# Changing a minibinder against calmodulin 3

The target is vertebrate calmodulin 3.

Target sequence: QADQLTEEQIAEFKEAFSLFDKDGDGTITTKELGTVMRSLGQNPTEAELQDMINEVDADGNGTIDFPEFLTMMARKMKDTDSEEEIREAFRVFDKDGNGYISAAELRHVMTNLGEKLTDEEVDEMIREADIDGDGQVNYEEFVQMMTAK

Starting binder sequence: GPSPFYIVLQLFFQALVEILKAIESGRGDHKEIAKNYKKKKKEMEKLAKSLGPAQKRIFKKLIRVLERLVKKAGLEKYLKNQ

Predicted complex (target, then binder):
């Protein structure tokens, strides 16, 4: 399920984890998880932290061992890679870099990919994705579309 | 919940991004990418049965785009065998 971590990543994670392993027993508290992640340059939200804790702390003992931490980090790194892919995809369509995908940009991209869309067809696609009705698709709407279940 | 056309667009953009990254980087598990595309295409075709005429025309163009990219990415051989 999670991507394999490199040896370099594992060593970096172990070093950070060890700073908070107070008793040297191979565990950190769930309260310390966010701080450990931030020391590694991550910026998890409270909701993300709670989801991670819920997944590994089934017995509710308030601690996380290093293997559990590695599993959480591997999953988090995979989710971060997905965000980068969505961001890169958005840039393919948002040629002006203004944070929106316009009808003109969508038509241009589709033409380059080999299909000429009529004005009506492009407008239909934009209208379907355009949650706030402004005639364009902003980054948030694109992310929601790419990640909606 | 989302309309069938919204889901078709969702599946299109998801497939498009995955295939374009395979073309640009030369990286990725081509078998898995082809498997994901086949699954998404099948789902899009199922949803397309409930689309109106204008949306069906768009759907057909979206599929043609994806099929051209699949060919460019060298994924064809993986689609024939599952």

All structures and binding changes here are computed from predicted interfaces, and none has been measured.

## A54L and V65I

Both changes fall in the binder's third helix. Ala54 has no lasting contact with the target, while Val65 rests against the target's Leu113 and Glu115. The variant's predicted affinity increases, and it becomes the reference.

Leu54 reaches the target's Glu120, Glu121 and Glu124, and Ile65 keeps valine's partners. The binder's Arg57 also gains salt bridges to Glu120 and Glu121. Glutamate has a nonpolar stretch below its charged tip, so leucine may be packing there, although either change could supply the gain.

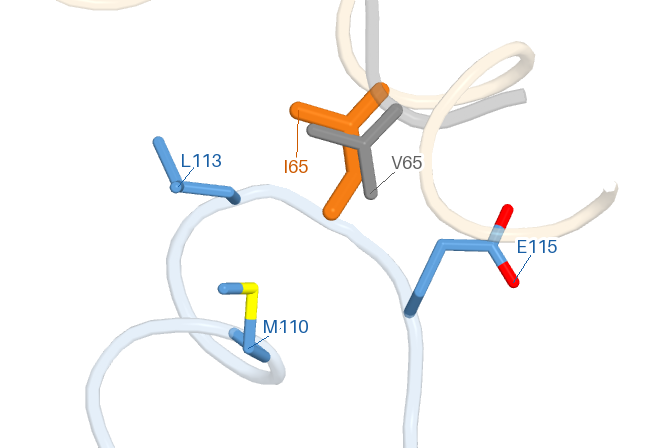
V65I beside target Met110, Leu113 and Glu115, with the old side chain gray, the new one orange and target residues blue. Only one of the repeated predictions is pictured each time, with dashes for its possible hydrogen bonds; the text follows the consensus of the predictions, so the two can differ.

## E18Q and K21R

In the binder's first helix, Glu18 makes no persistent contact, and Lys21 packs and pairs its charge with the target's Glu85. These changes probably leave the binder holding about as tightly, so the reference stays.

Gln18 only grazes Glu85, while Arg21 bridges to both Glu85 and Glu88. The added pairing looks favorable, and the contacts do not explain why it brings no clear benefit.

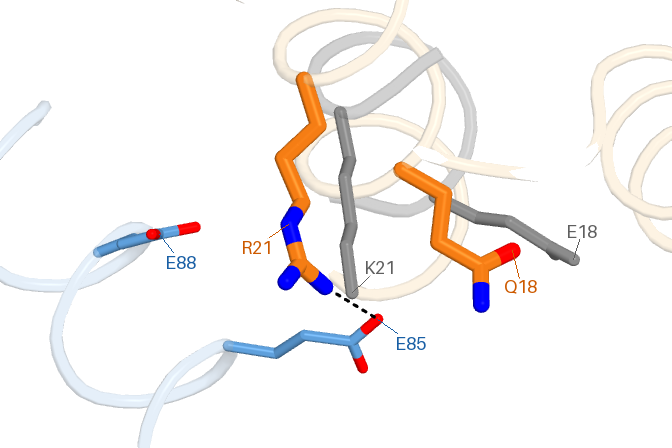
K21R and E18Q with target Glu85 and Glu88.

## L9Q and I58F

The binder's Leu9 lies against the target's Met125, Glu128 and Met145, and Ile58 against Glu121, Glu124 and Met125. For the modelled complex, this pair is strongly affinity-reducing and is dropped.

No reliable binding arrangement emerges, so there are no new contacts to read. A polar amide may suit the methionines poorly, and a rigid ring may crowd position 58.

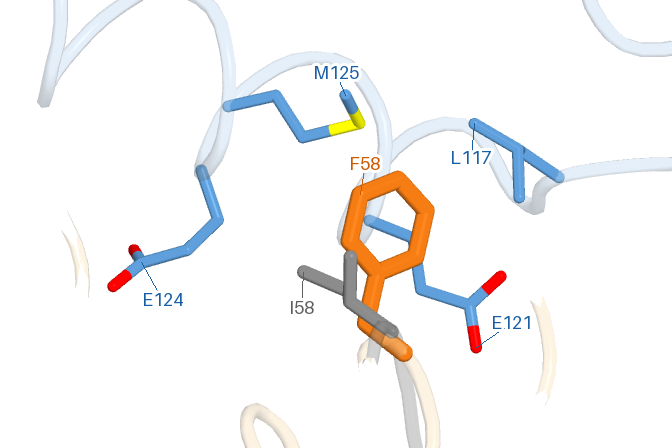
I58F overlaid on the reference pose, near target Leu117, Glu121, Glu124 and Met125.

## Y6T and S25K

The binder's Tyr6 packs against the target's Glu128 and Met145, while Ser25, further along the first helix, has no regular partner. Predicted affinity rises, and this design becomes the reference.

Thr6 keeps both neighbors and adds a hydrogen bond to Glu128. Lys25 makes no lasting contact. The binder's Pro2 now meets the target's Ala148 and Lys149, while Leu9 loses its methionine contacts. The smaller threonine may let this end of the helix settle differently, though lysine's attraction to an acidic target could also contribute.

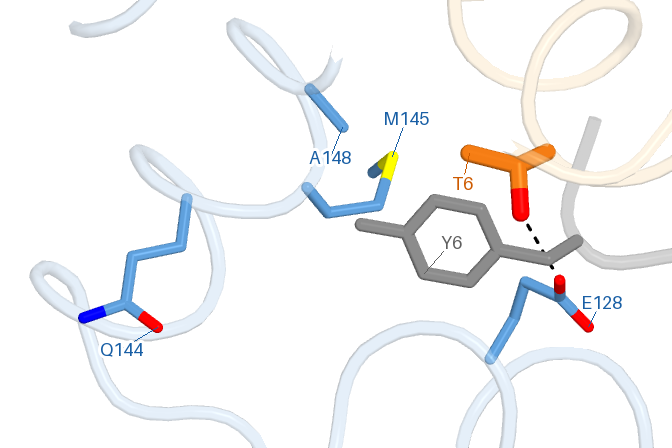
Y6T with target Glu128, Gln144, Met145 and Ala148.

## T6K and Q10R

The binder's Thr6 hydrogen-bonds to the target's Glu128 and packs on it and Met145. Gln10 bonds to the backbone of the target's Met145 and Ala148 and touches Met146. The changes are expected to loosen binding and are not kept.

Arg10 preserves the backbone bonds, but Lys6 only packs against Glu128, giving up the hydrogen bond and Met145. That points tentatively to position 6. Placing a positive charge near a glutamate does not guarantee a salt bridge.

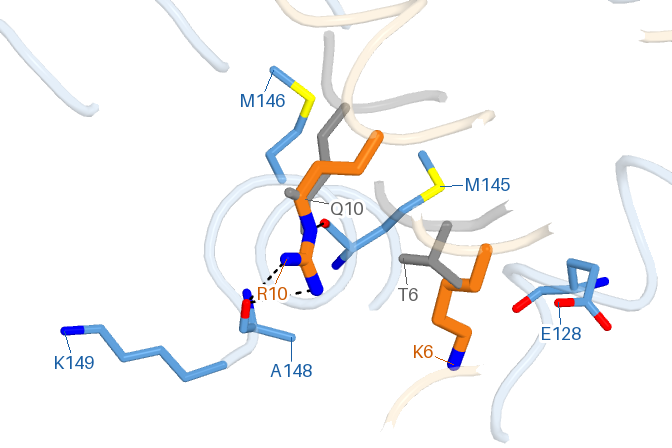
Q10R and T6K with target Glu128, Met145, Met146, Ala148 and Lys149.

## V17L and K25R

The binder's Val17 sits against the target's Glu88 and Ala89, and Lys25 has no settled contact. The pair is computed to reduce affinity, leaving the reference in place.

Leu17 adds the target's Glu85, and Arg25 forms a salt bridge with Glu88. Yet the binder's Thr6 loses Met145 and Gln10 loses Met146. The larger side chains may shift the helix, trading local gains for losses further along it.

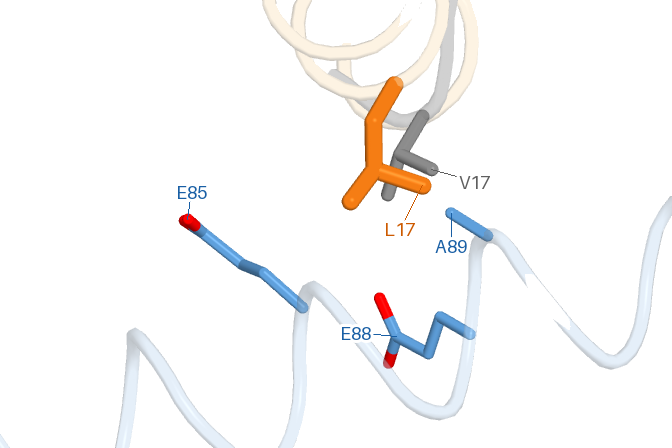
V17L with target Glu85, Glu88 and Ala89.

## L9V and I65V

The binder's Leu9 now packs on the target's Glu128, and Ile65 on Met110, Leu113 and Glu115. Shortening both lowers predicted affinity sharply, and the design is set aside.

Val9 just brushes the target's Met145, and Val65 no longer reaches Met110. The binder's Pro2 also loses its contacts. Each change removes a single carbon, which may be enough to leave gaps in the packing.

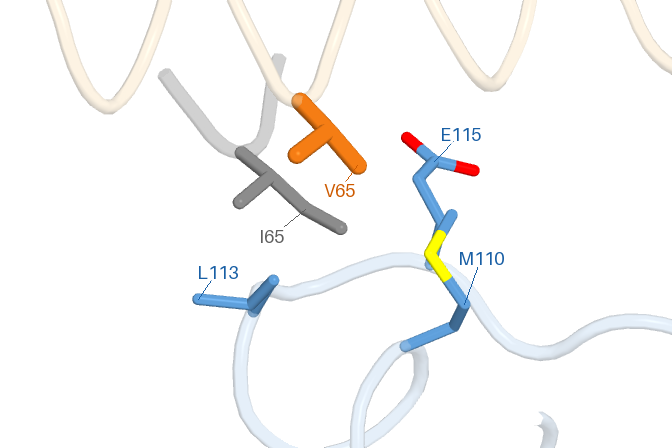
I65V with target Met110, Leu113 and Glu115.

## F12L and I58Y

The binder's Phe12 only skims the target's Phe93, while Ile58 packs on Glu121, Glu124 and Met125. The changes probably leave binding far weaker, and neither is retained.

The model cannot place the binder with any certainty. This is another ring at position 58, which strengthens the suspicion of crowding, although Phe12 could matter to the binder's own fold.

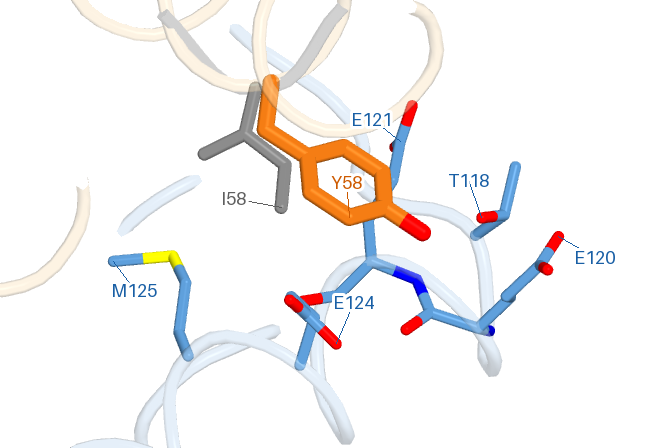
I58Y overlaid on the reference pose, near target Glu120, Glu121, Glu124 and Met125.

## E18Q and K21R with Thr6 and Lys25 present

This pair returns on a reference that now carries Y6T and S25K. The binder's Glu18 still lacks a partner, and Lys21 makes only faint contact with the target's Glu88. Here the pair is predicted to enhance affinity, and the design becomes the reference.

Gln18 hydrogen-bonds to the target's Glu85, while Arg21 bridges to Glu85 and Glu88 and packs on the latter. Glutamine also removes a negative charge beside an acidic patch. The earlier neutral result may differ because Lys21 then already had a salt bridge, leaving less to gain.

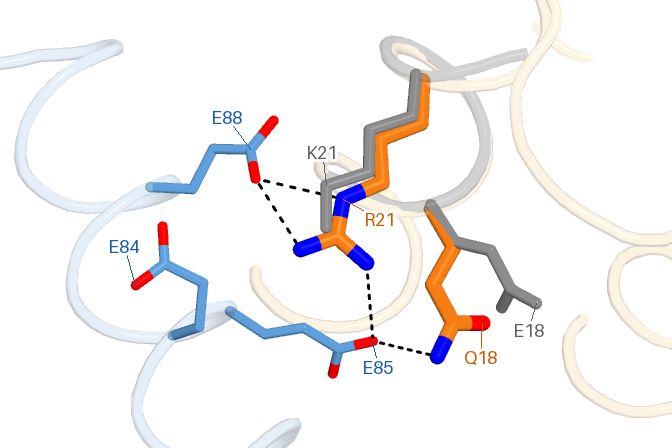
K21R and E18Q with target Glu84, Glu85 and Glu88.

## L9Q and K61E

The binder's Leu9 touches the target's Glu128. Lys61 lies along the target's Glu115, Leu117 and Glu121, bonds to the backbone of Lys116 and pairs with Glu121. Computed affinity falls steeply, so the reference stands.

No dependable pose is found. Glu61 would bring a negative charge between target glutamates, making repulsion plausible, but L9Q has also appeared in another heavy loss.

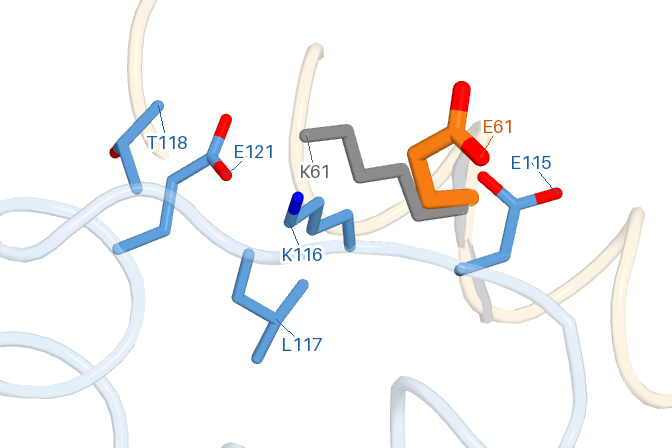
K61E overlaid on the reference pose, near target Glu115, Lys116, Leu117 and Glu121.

## I58K and R68F

The binder's Ile58 packs on the target's Glu121, Glu124 and Met125. Arg68 bonds to the backbone of the target's Leu113, touches Gly114 and forms a salt bridge with Glu115. Binding is expected to be much looser, and the changes are discarded.

The binder's placement is again unresolved. Lys58 may bury a charge against Met125 despite the nearby acids, and phenylalanine cannot make arginine's polar bonds.

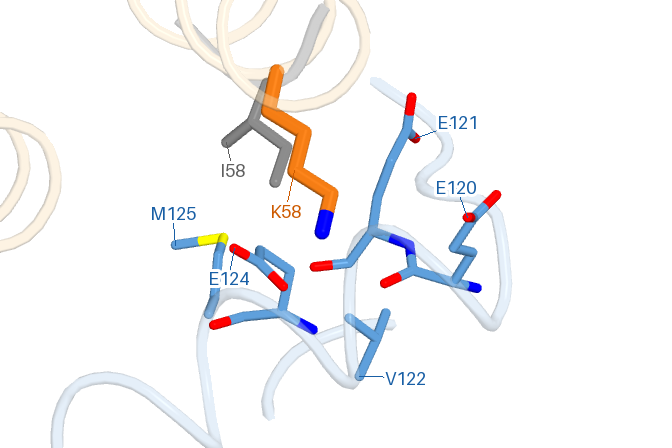
I58K overlaid on the reference pose, near target Glu120, Glu121, Glu124 and Met125.

## R21P and I65V

The binder's Arg21 pairs with the target's Glu85 and Glu88, and Ile65 contacts Met110, Leu113 and Glu115. In the model this combination is strongly affinity-reducing, so it goes no further.

Pro21 holds no target residue, the binder's Gln18 loses its bond to Glu85, and Val65 again misses Met110. Proline removes the charge and lacks the backbone hydrogen that a helix needs, so it may also distort this stretch.

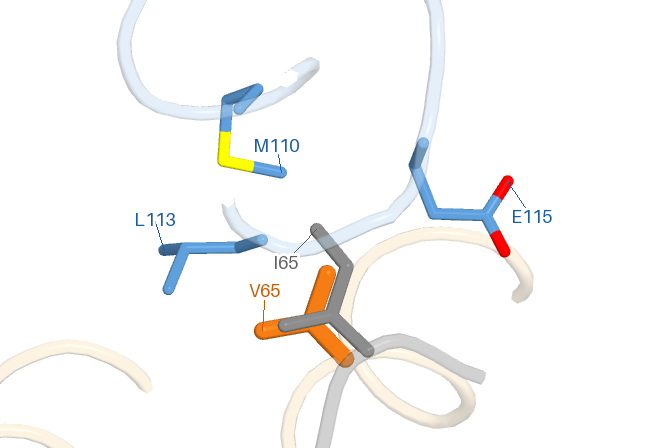
I65V with target Met110, Leu113 and Glu115.

## K61H and L62M

The binder's Lys61 spans the target's Glu115, Lys116, Leu117 and Glu121, while Leu62 lightly touches Met110 and Met125. Predicted affinity is roughly maintained, and the reference is unchanged.

His61 gives up the salt bridge and backbone bond but hydrogen-bonds to Glu115 and Glu121. Met62 packs on Met125. Position 61 may accept a hydrogen-bond donor without a full charge, or the methionine may offset a loss.

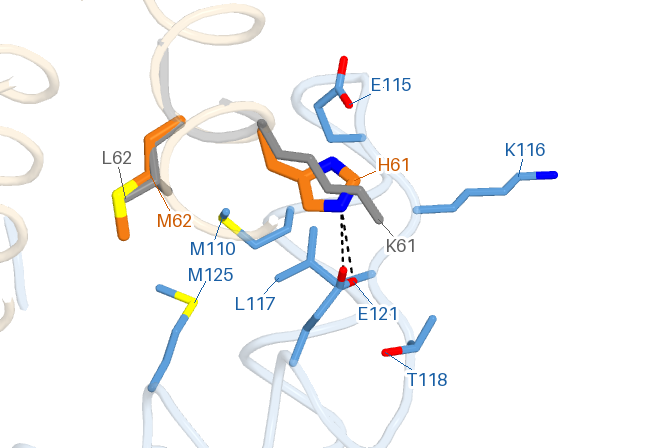
K61H and L62M with target Met110, Glu115, Leu117, Glu121 and Met125.

## I58L and K61R

The binder's Ile58 packs on the target's Glu121, Glu124 and Met125, and Lys61 pairs with Glu121 while bonding to the Lys116 backbone. The variant probably binds about as tightly and does not replace the reference.

Leu58 keeps isoleucine's partners and adds the target's Leu117. Arg61 bridges to Glu115 and Glu121 but loses the backbone bond. Both changes preserve the original chemistry, which likely explains the tolerance.

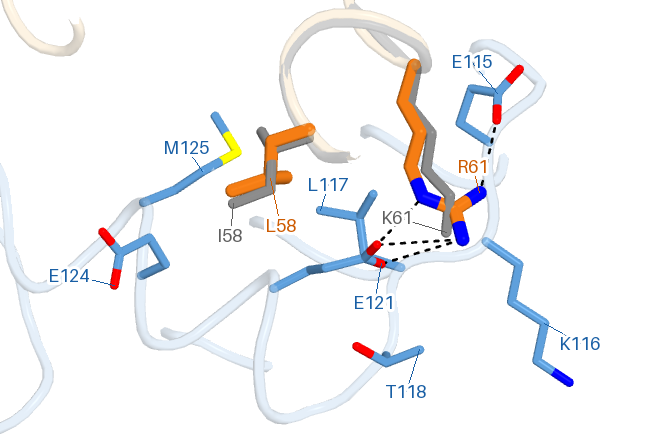
K61R and I58L with target Glu115, Leu117, Glu121, Glu124 and Met125.

## F5N and L54Y

The binder's Phe5 covers the target's Glu124 and Glu128, and Leu54 lies on Glu120, Glu121 and Glu124. The pair is predicted to reduce affinity greatly and is not carried forward.

The prediction settles on no trustworthy arrangement. Asparagine offers much less packing surface than phenylalanine, and tyrosine may fit poorly where leucine sat.

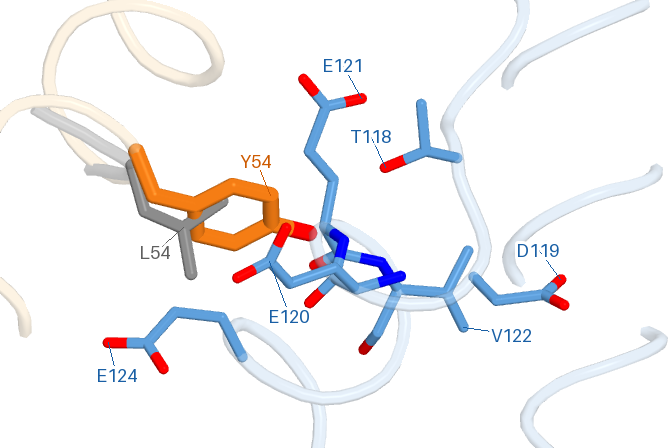
L54Y overlaid on the reference pose, near target Glu120, Glu121 and Glu124.

## S3N and V17N

The binder's Ser3, in its opening loop, hydrogen-bonds to the target's Glu128. Val17 packs on the target's Glu85, Glu88 and Ala89. Modelled affinity drops a long way, and the reference is retained.

Asn3 scarcely reaches Glu128. Asn17 bonds to the backbone of Glu85 but leaves Glu88, and the binder's Gln10 trades its backbone bonds to Met145 and Ala148 for a bond to Met146. The helix may sit less well with a polar residue at 17, or without the Ser3 bond.

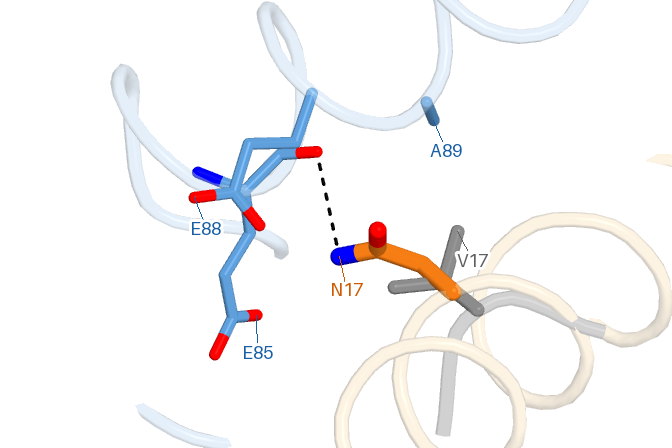
V17N with target Glu85, Glu88 and Ala89.

## L54H and I58M

The binder's Leu54 and Ile58 share the target's Glu121 and Glu124, also reaching Glu120 and Met125 respectively. These changes probably weaken binding severely, and both are left behind.

His54 makes only glancing contact with Glu121 and Glu124, and Met58 loses Glu124. Packing by the binder's Thr6 is lost too. Branched aliphatic side chains may fit this surface better than a polar ring or a flexible, unbranched chain.

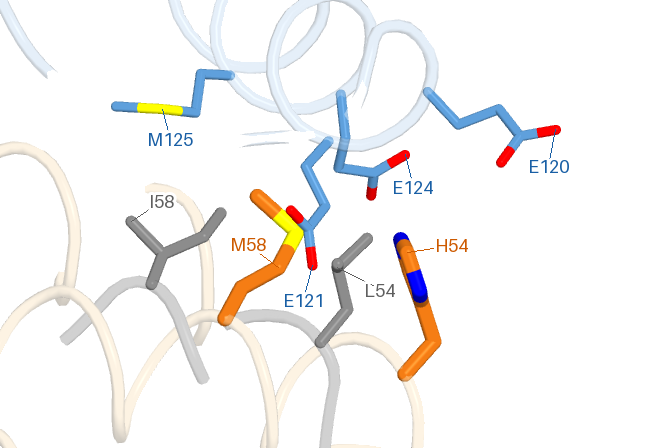
I58M and L54H with target Glu120, Glu121, Glu124 and Met125.

## R21F and R27S

The binder's Arg21 pairs with the target's Glu85 and Glu88, while Arg27, in a loop, just grazes Glu88. The combination is computed to be strongly affinity-reducing, so the reference holds.

Phe21 packs on Glu88 without any salt bridge, and Ser27 has no lasting contact. Removing positive charge beside this acidic patch is the likely cost, although the two changes cannot be separated.

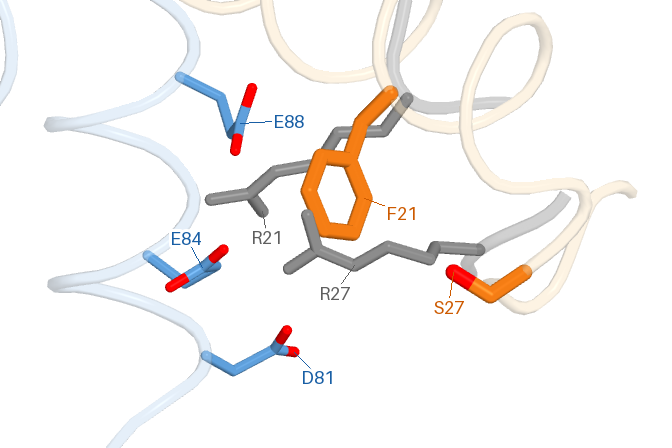
R21F and R27S near target Asp81, Glu84 and Glu88, with the earlier binder overlaid on the new pose.

## The resulting design

The best design carries Y6T, E18Q, K21R, S25K, A54L and V65I, and is predicted to bind far better than the starting binder.

Final sequence: GPSPFTIVLQLFFQALVQILRAIEKGRGDHKEIAKNYKKKKKEMEKLAKSLGPLQKRIFKKLIRILERLVKKAGLEKYLKNQ

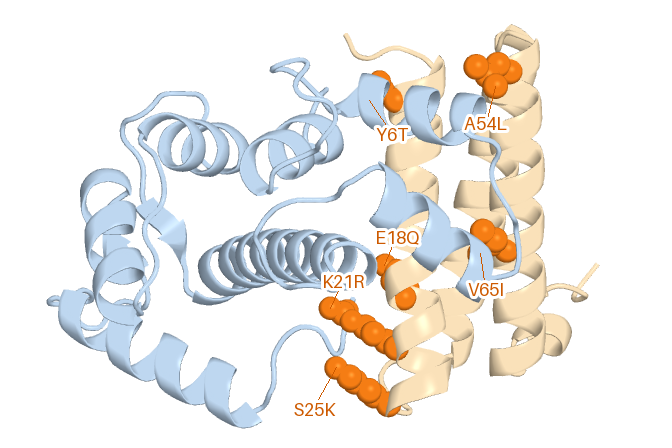
The final complex, with the target pale blue, the binder pale orange and side chains that differ from the start as orange spheres.

## What the predictions favor against this target

The predictions favor a nonpolar center bordered by side chains that complement the target's glutamates, carried mainly on the binder's first and third helices. Because changes came in pairs, preferences at single positions remain inferences.

On the first helix, Phe13 and Leu16 meet the target's hydrophobic surface around Phe93, though neither was varied. The favored designs keep Phe5, Leu9 and a compact Val17 for packing, with Ser3 and Thr6 bonding to the target's Glu128 and Gln10 to its backbone. Gln18 and Arg21 suit the acidic patch at the target's Glu85 and Glu88.

On the third helix, branched aliphatic residues fare best: leucine at 54, isoleucine or leucine at 58, and isoleucine at 65. Arg57, Arg64 and Arg68 pair with target glutamates, and position 61 appears to accept lysine, arginine or histidine.

The predictions argue against rings at 54 or 58, lysine or methionine at 58, shorter side chains at 9 or 65, polar replacements at 5, 9 or 17, an acid at 61, and losing the charge at 21 or 68. Extra positive charge appears useful when it can reach a partner without disturbing the packing.